Client: The target is nucleoid-associated protein GCM10011343_12430 from Flavobacterium: MFGDLMGMMGKLKEAQQKIEATKKQLDHVLIDEQSNDGLLKVTLTANRTIKSIEVDASLLGDKDQLEDYLVLVINKAITRATQINEAELAAVAKEGMPNLPGMDQFR
The starting minibinder is: SSLAEEISVLAEMARLLASILRAVAPDEPIVEVKEEEVEEVLAAAEEEPEDETPAQAARRLIRNAYLRTQMQMVLKMQQMQQQQ

Consultant: Every structure and outcome here is a computed prediction, presumably a sensible guess, and none is a measurement.

Client: What does the first step, E12Q+I20G+R68K in the binder, do?

Consultant: It is predicted to be severely damaging, so the starting design remains our reference, the best so far. Originally E12 lies against target M9, I20 against target Q16 and I19, and R68 against target G102. The variant has no reliable placement. Glycine removes a hydrophobic side chain and tends to loosen helices, making I20G a suspect, though the swaps cannot be separated.

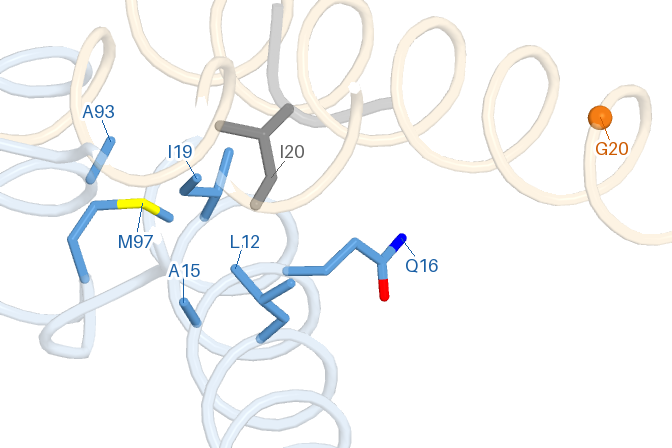
I20G, overlaid on the earlier pose near target Q16 and I19, with the old residue gray, the new one orange and target residues blue. The close-ups each come from a single predicted structure, whose polar contacts are dashed; the text counts only contacts that most of the models share.

Client: What about D27N+E37N+R68L?

Consultant: This is predicted to be advantageous and becomes the reference. Loop positions 27 and 37 make no lasting target contact before or after. In helix 3, L68 keeps arginine's contact with target G102 and adds target M103 and F106. Binder L42 also gains target F106, while binder E6 loses target F2. Leucine plausibly suits this hydrophobic patch better than charged arginine, although the loop swaps may contribute.

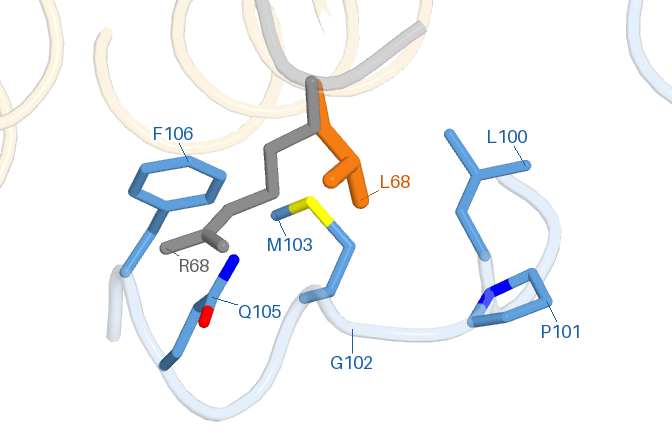
R68L beside target G102, M103 and F106.

Client: And Q72A, on that new reference?

Consultant: The prediction is that it is tolerated, with no gain, so it is not kept. In helix 3, Q72 only grazes target P101, and alanine makes no steady contact. There seems little to lose here.

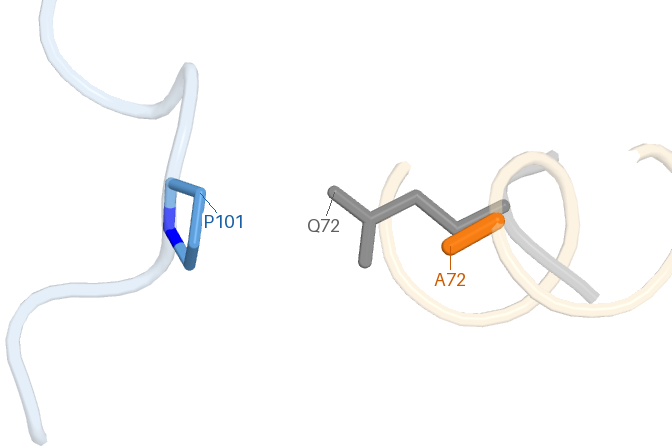
Q72A near target P101.

Client: How does E5T+A23S+Q72L fare?

Consultant: It is predicted to be neutral, and the reference stands. In helix 1, T5 gives up glutamate's packing against target F2. S23 hydrogen bonds to target K23, where alanine merely brushed target I19 and L89. L72 loses the faint touch on target P101. The gains and losses may cancel, or each may matter little.

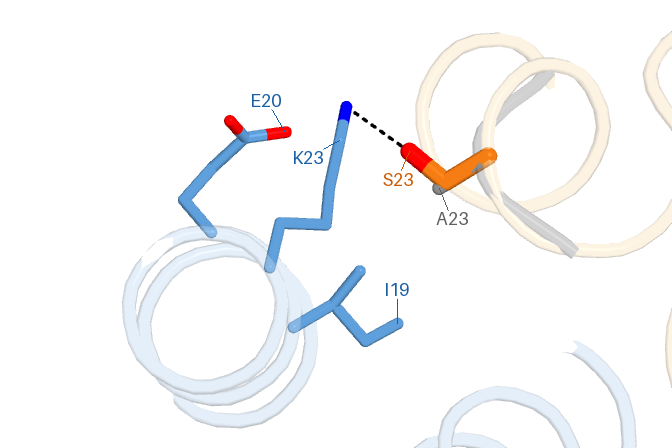
A23S with target I19, E20 and K23.

Client: What happens with A65S?

Consultant: Serine is predicted to be tolerated, without displacing the reference. Either residue at this helix 3 position lightly touches target M97, L100 and M103. The added hydroxyl is presumably small enough to fit beside these hydrophobic neighbors.

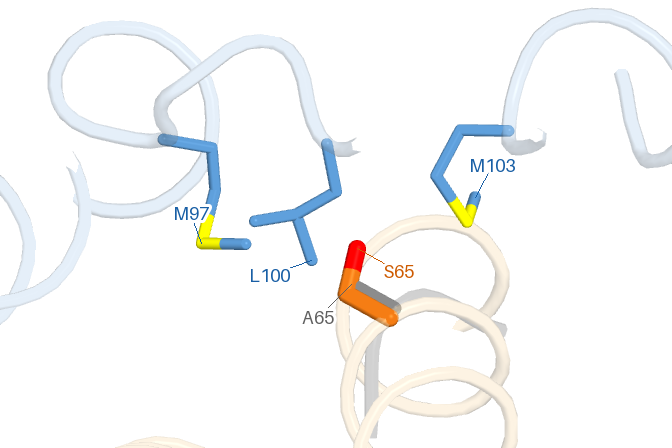
A65S facing target M97, L100 and M103.

Client: And the charge reversal E48R?

Consultant: No real change is predicted, so E48 stays. Both side chains at this loop position only skim target R107, which may be why charge matters little. Elsewhere, binder L61 gains target K94 and binder N64 hydrogen bonds to the backbone of target F106, while binder L68 loses its packing on that residue.

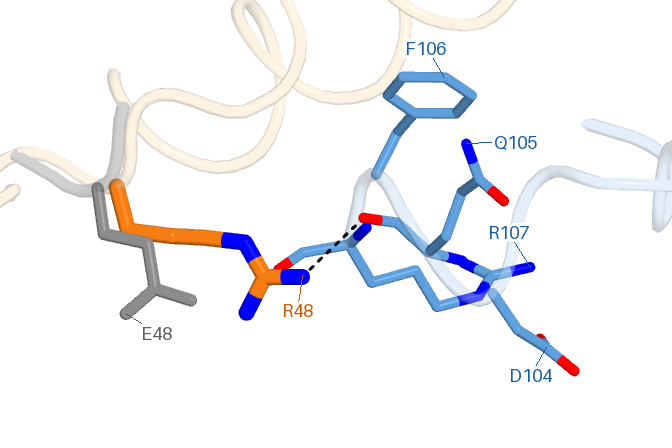
E48R near target residues D104 through R107.

Client: What comes of S1T+L17R+L68I?

Consultant: That step is predicted to be damaging and is dropped. T1 loses target F2. In helix 1, R17 keeps target L12 but loses target M97, and I68 keeps target M103 and F106 but loses target G102. Binder E5, E6 and V9 also shed contacts. Binder L16 and L42 gain some, but binder E46 comes near the like-charged target D104. Placing arginine's charge among hydrophobic residues is a likely cost, though it is not isolated.

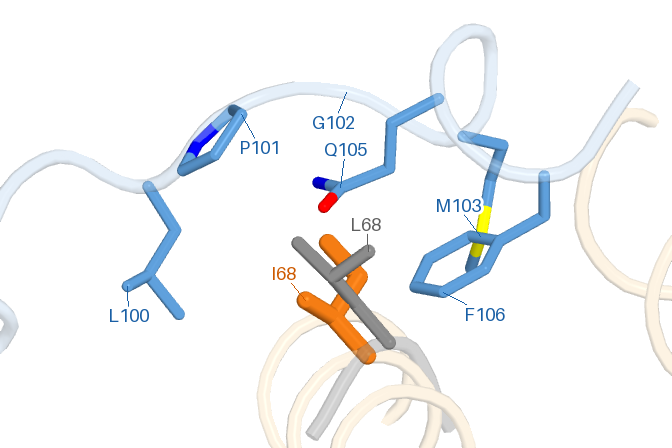
L68I beside target G102, M103 and F106.

Client: How about E5L+E48N+L61I?

Consultant: Together they are predicted to be tolerated, leaving the reference unchanged. Leucine at position 5 rests on target F2 as glutamate did, although binder S1 loses that contact. N48 brushes target F106 instead of R107. In helix 3, position 61 trades target M103 for K94. The contacts appear to be rearranged without net benefit.

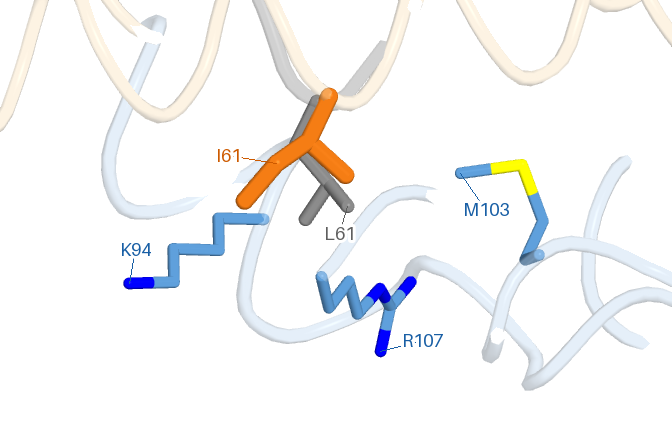
L61I with target K94, M103 and R107.

Client: What does R60Q+N64M+A65V do?

Consultant: Heavy damage is predicted, so none of these helix 3 swaps carries forward. Position 60 has no stable target contact either way. N64 lay against target F106, whereas M64 meets target M97, P98, L100 and M103, and V65 loses alanine's light contacts. The whole binder shifts, making some new contacts but taking I20 off target I19 and A58 off target A90. Extra hydrophobic bulk may be forcing a poorer overall fit.

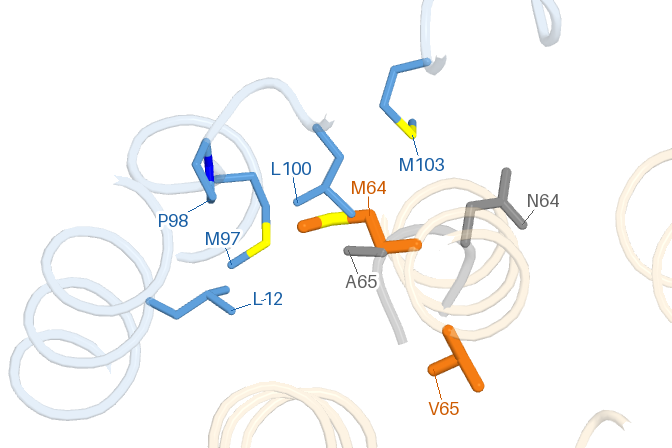
N64M+A65V near target M97, P98, L100 and M103, with the old binder overlaid on the new pose.

Client: And V9L+L61E+Q72D?

Consultant: This combination is predicted to be damaging, and the reference holds. In helix 1, L9 retains valine's contacts with target F2, L5 and M6 but loses target M9. E61 leaves target M103 and hardly reaches target K94, while D72 has no lasting contact. Binder E6 and L10 both lose target L5. The larger side chain at 9 or the charge at 61 could be responsible.

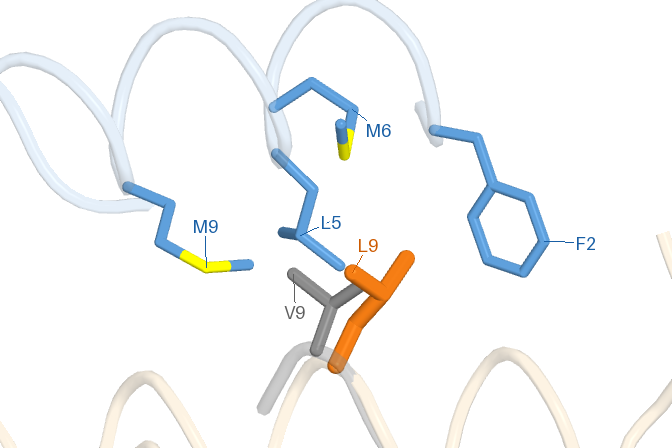
V9L among target F2, L5, M6 and M9.

Client: What is the effect of S1D?

Consultant: It is predicted to be tolerated, and is not adopted. Serine touches target F2 and aspartate makes no steady contact, suggesting that this contact at the binder's tip is dispensable.

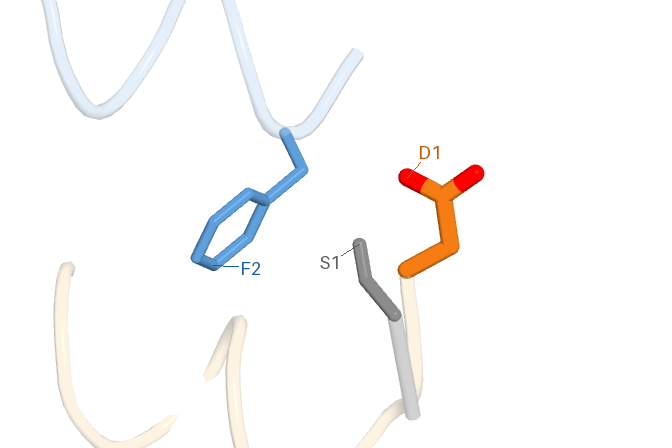
S1D near target F2.

Client: And A55I?

Consultant: Isoleucine is predicted to be advantageous, and joins the reference. In helix 3, alanine scarcely reaches target E86, A87 and A90, while isoleucine packs against them. The small target alanines probably leave room for a larger hydrophobic side chain, and the glutamate's carbon stem offers further surface. As a lone swap, it earns the credit.

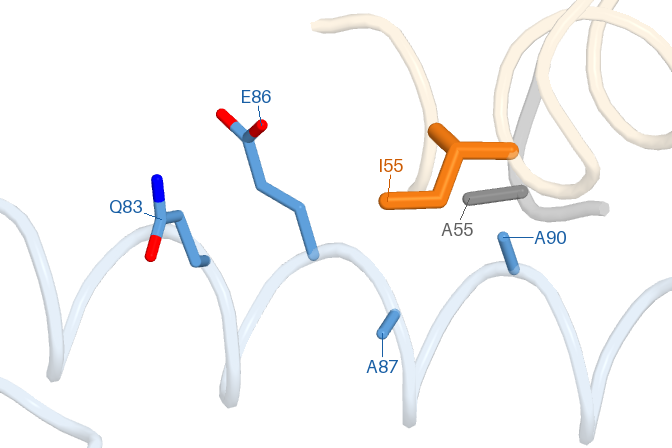
A55I with target Q83, E86, A87 and A90.

Client: What does L42K do to that reference?

Consultant: It is predicted to be severely damaging, so L42 stays. This helix 2 leucine sits against target F106, and with lysine no dependable pose emerges. A charged, flexible side chain probably replaces that hydrophobic packing poorly, and might also disturb the binder's own fold.

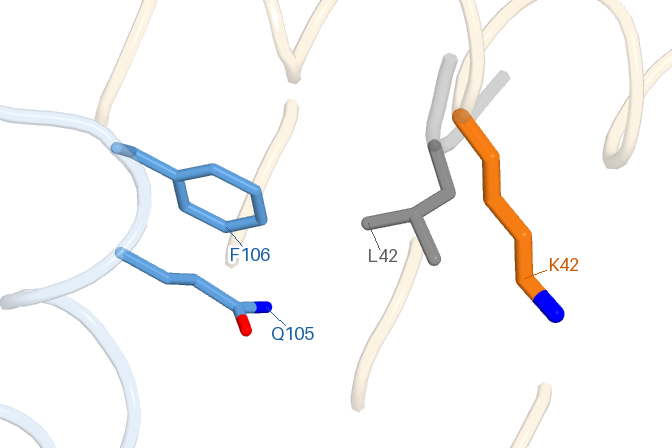
L42K, overlaid on the earlier pose, near target Q105 and F106.

Client: How does L16A turn out?

Consultant: Strongly damaging, by the prediction, and it is discarded. In helix 1, L16 nestles against target L12, K13 and Q16. The alanine variant cannot be placed with confidence, presumably because a methyl group is too short to cover that surface.

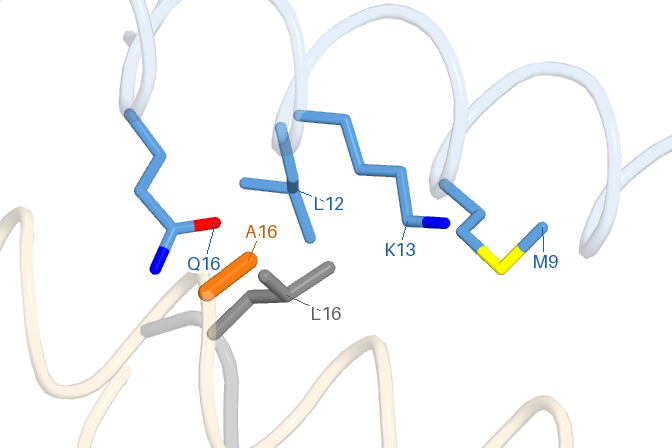
L16A facing target M9, L12, K13 and Q16.

Client: What about L42K+E46K+I62V?

Consultant: This step is predicted to be very damaging and is not kept. L42 and E46 in helix 2 lay against target F106, and I62 in helix 3 against target A93 and M97. None of the replacements holds a target contact. Despite gains elsewhere, including a hydrogen bond from binder S19 to target Q16, binder E6, L16 and I55 lose packing. L42K is severe alone, so the cost of the other swaps is unknown.

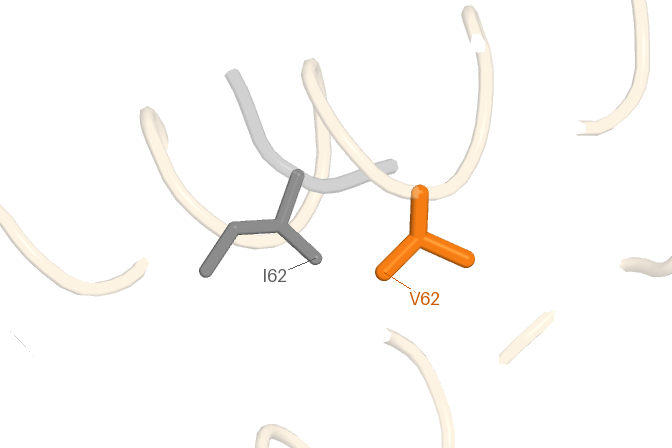
I62V, with the old binder overlaid on the new pose and no target residue close enough to draw.

Client: And L16H?

Consultant: Histidine is predicted to be highly damaging, so leucine remains. It hydrogen bonds to target Q16 but gives up the packing on target L12, K13 and Q16. The pose moves, and binder E46 loses target F106. Together with L16A, this suggests that position 16 needs both size and hydrophobic character, which a polar bond does not replace.

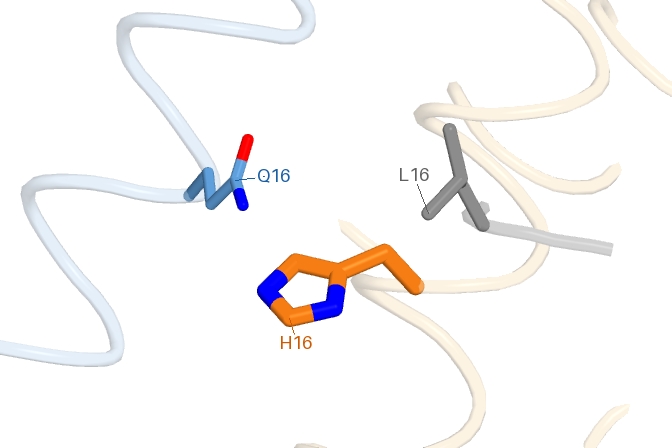
L16H beside target Q16, with the old binder overlaid on the new pose.

Client: What happens with S19V?

Consultant: The swap is predicted to be severely damaging, and the reference is unchanged. In helix 1, S19 only grazes target Q16, yet valine leaves no trustworthy pose. That slight contact does not explain the result, though a branched side chain might crowd the site or strain the helix.

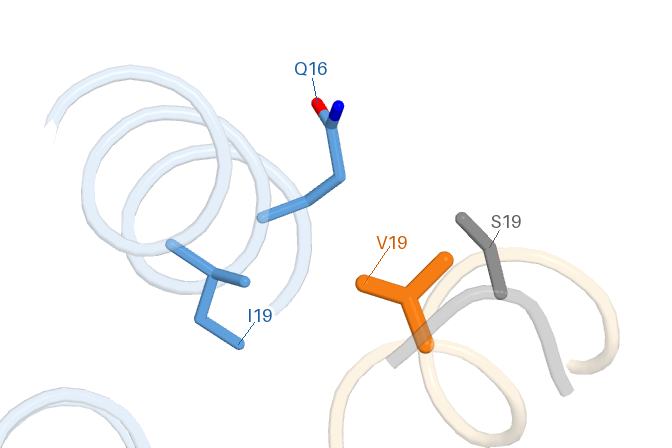
S19V near target Q16 and I19.

Client: And E5I?

Consultant: It is predicted to be strongly damaging, so E5 stays. Glutamate lies against target F2, while the isoleucine variant has no reliable placement. Threonine and leucine were tolerated here within combinations on an earlier reference, so neither lost charge nor branching is a sufficient reason. The contacts leave this unexplained.

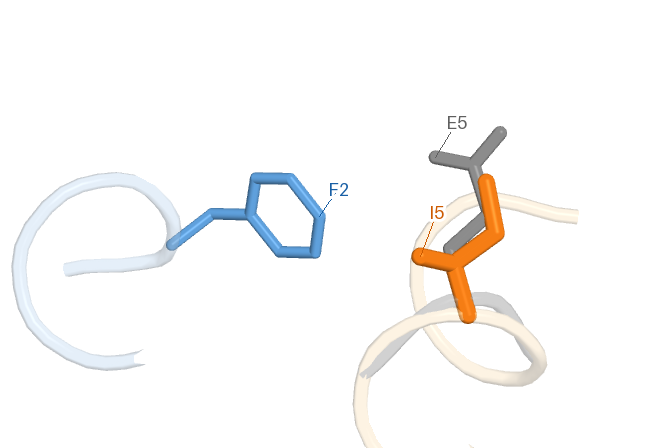
E5I beside target F2.

Client: Which design comes out best overall?

Consultant: The one carrying D27N+E37N+A55I+R68L, which is predicted to improve on the start and has a confidently modelled interface: SSLAEEISVLAEMARLLASILRAVAPNEPIVEVKEENVEEVLAAAEEEPEDETPIQAARRLIRNAYLLTQMQMVLKMQQMQQQQ

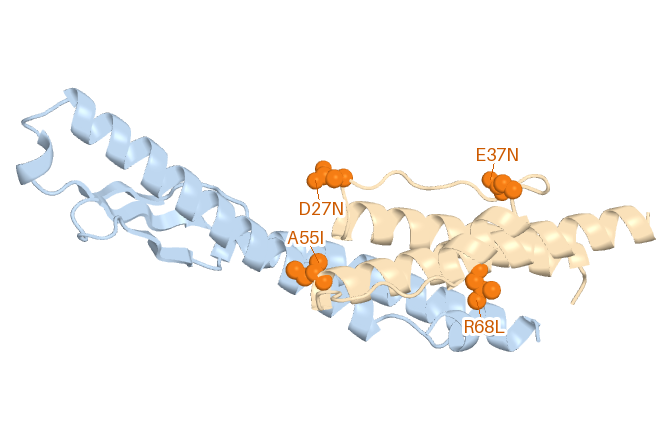
The whole final complex, with the target pale blue, the binder pale orange and the side chains changed by D27N+E37N+A55I+R68L as orange spheres.

Client: So what does this target want from a binder?

Consultant: The predictions favor well-fitted hydrophobic side chains across three areas. Along the target's N-terminal helix, from F2 to I19, binder V9, L10, M13, L16, L17 and I20 form a nonpolar stripe, with the clearest case for leucine at 16.

Against target residues E86 to M97, they favor isoleucine over alanine at binder position 55. Binder A58 and I62 pack alongside it, and binder R59 forms a salt bridge with target E86.

Around target M103 and F106, they favor leucine at binder position 42 and probably at 68, supported by binder A45, E46, N64 and a small residue at 65. Binder R60 hydrogen bonds to the backbone of target F106.

Binder positions 1, 48 and 72 look more forgiving. The predictions disfavor lysine at 42, a small or polar residue at 16, valine at 19 and isoleucine at 5. Less certainly, since the evidence comes from combined swaps, they argue against charge at 17 or 61, glycine at 20 and added bulk at 64 and 65.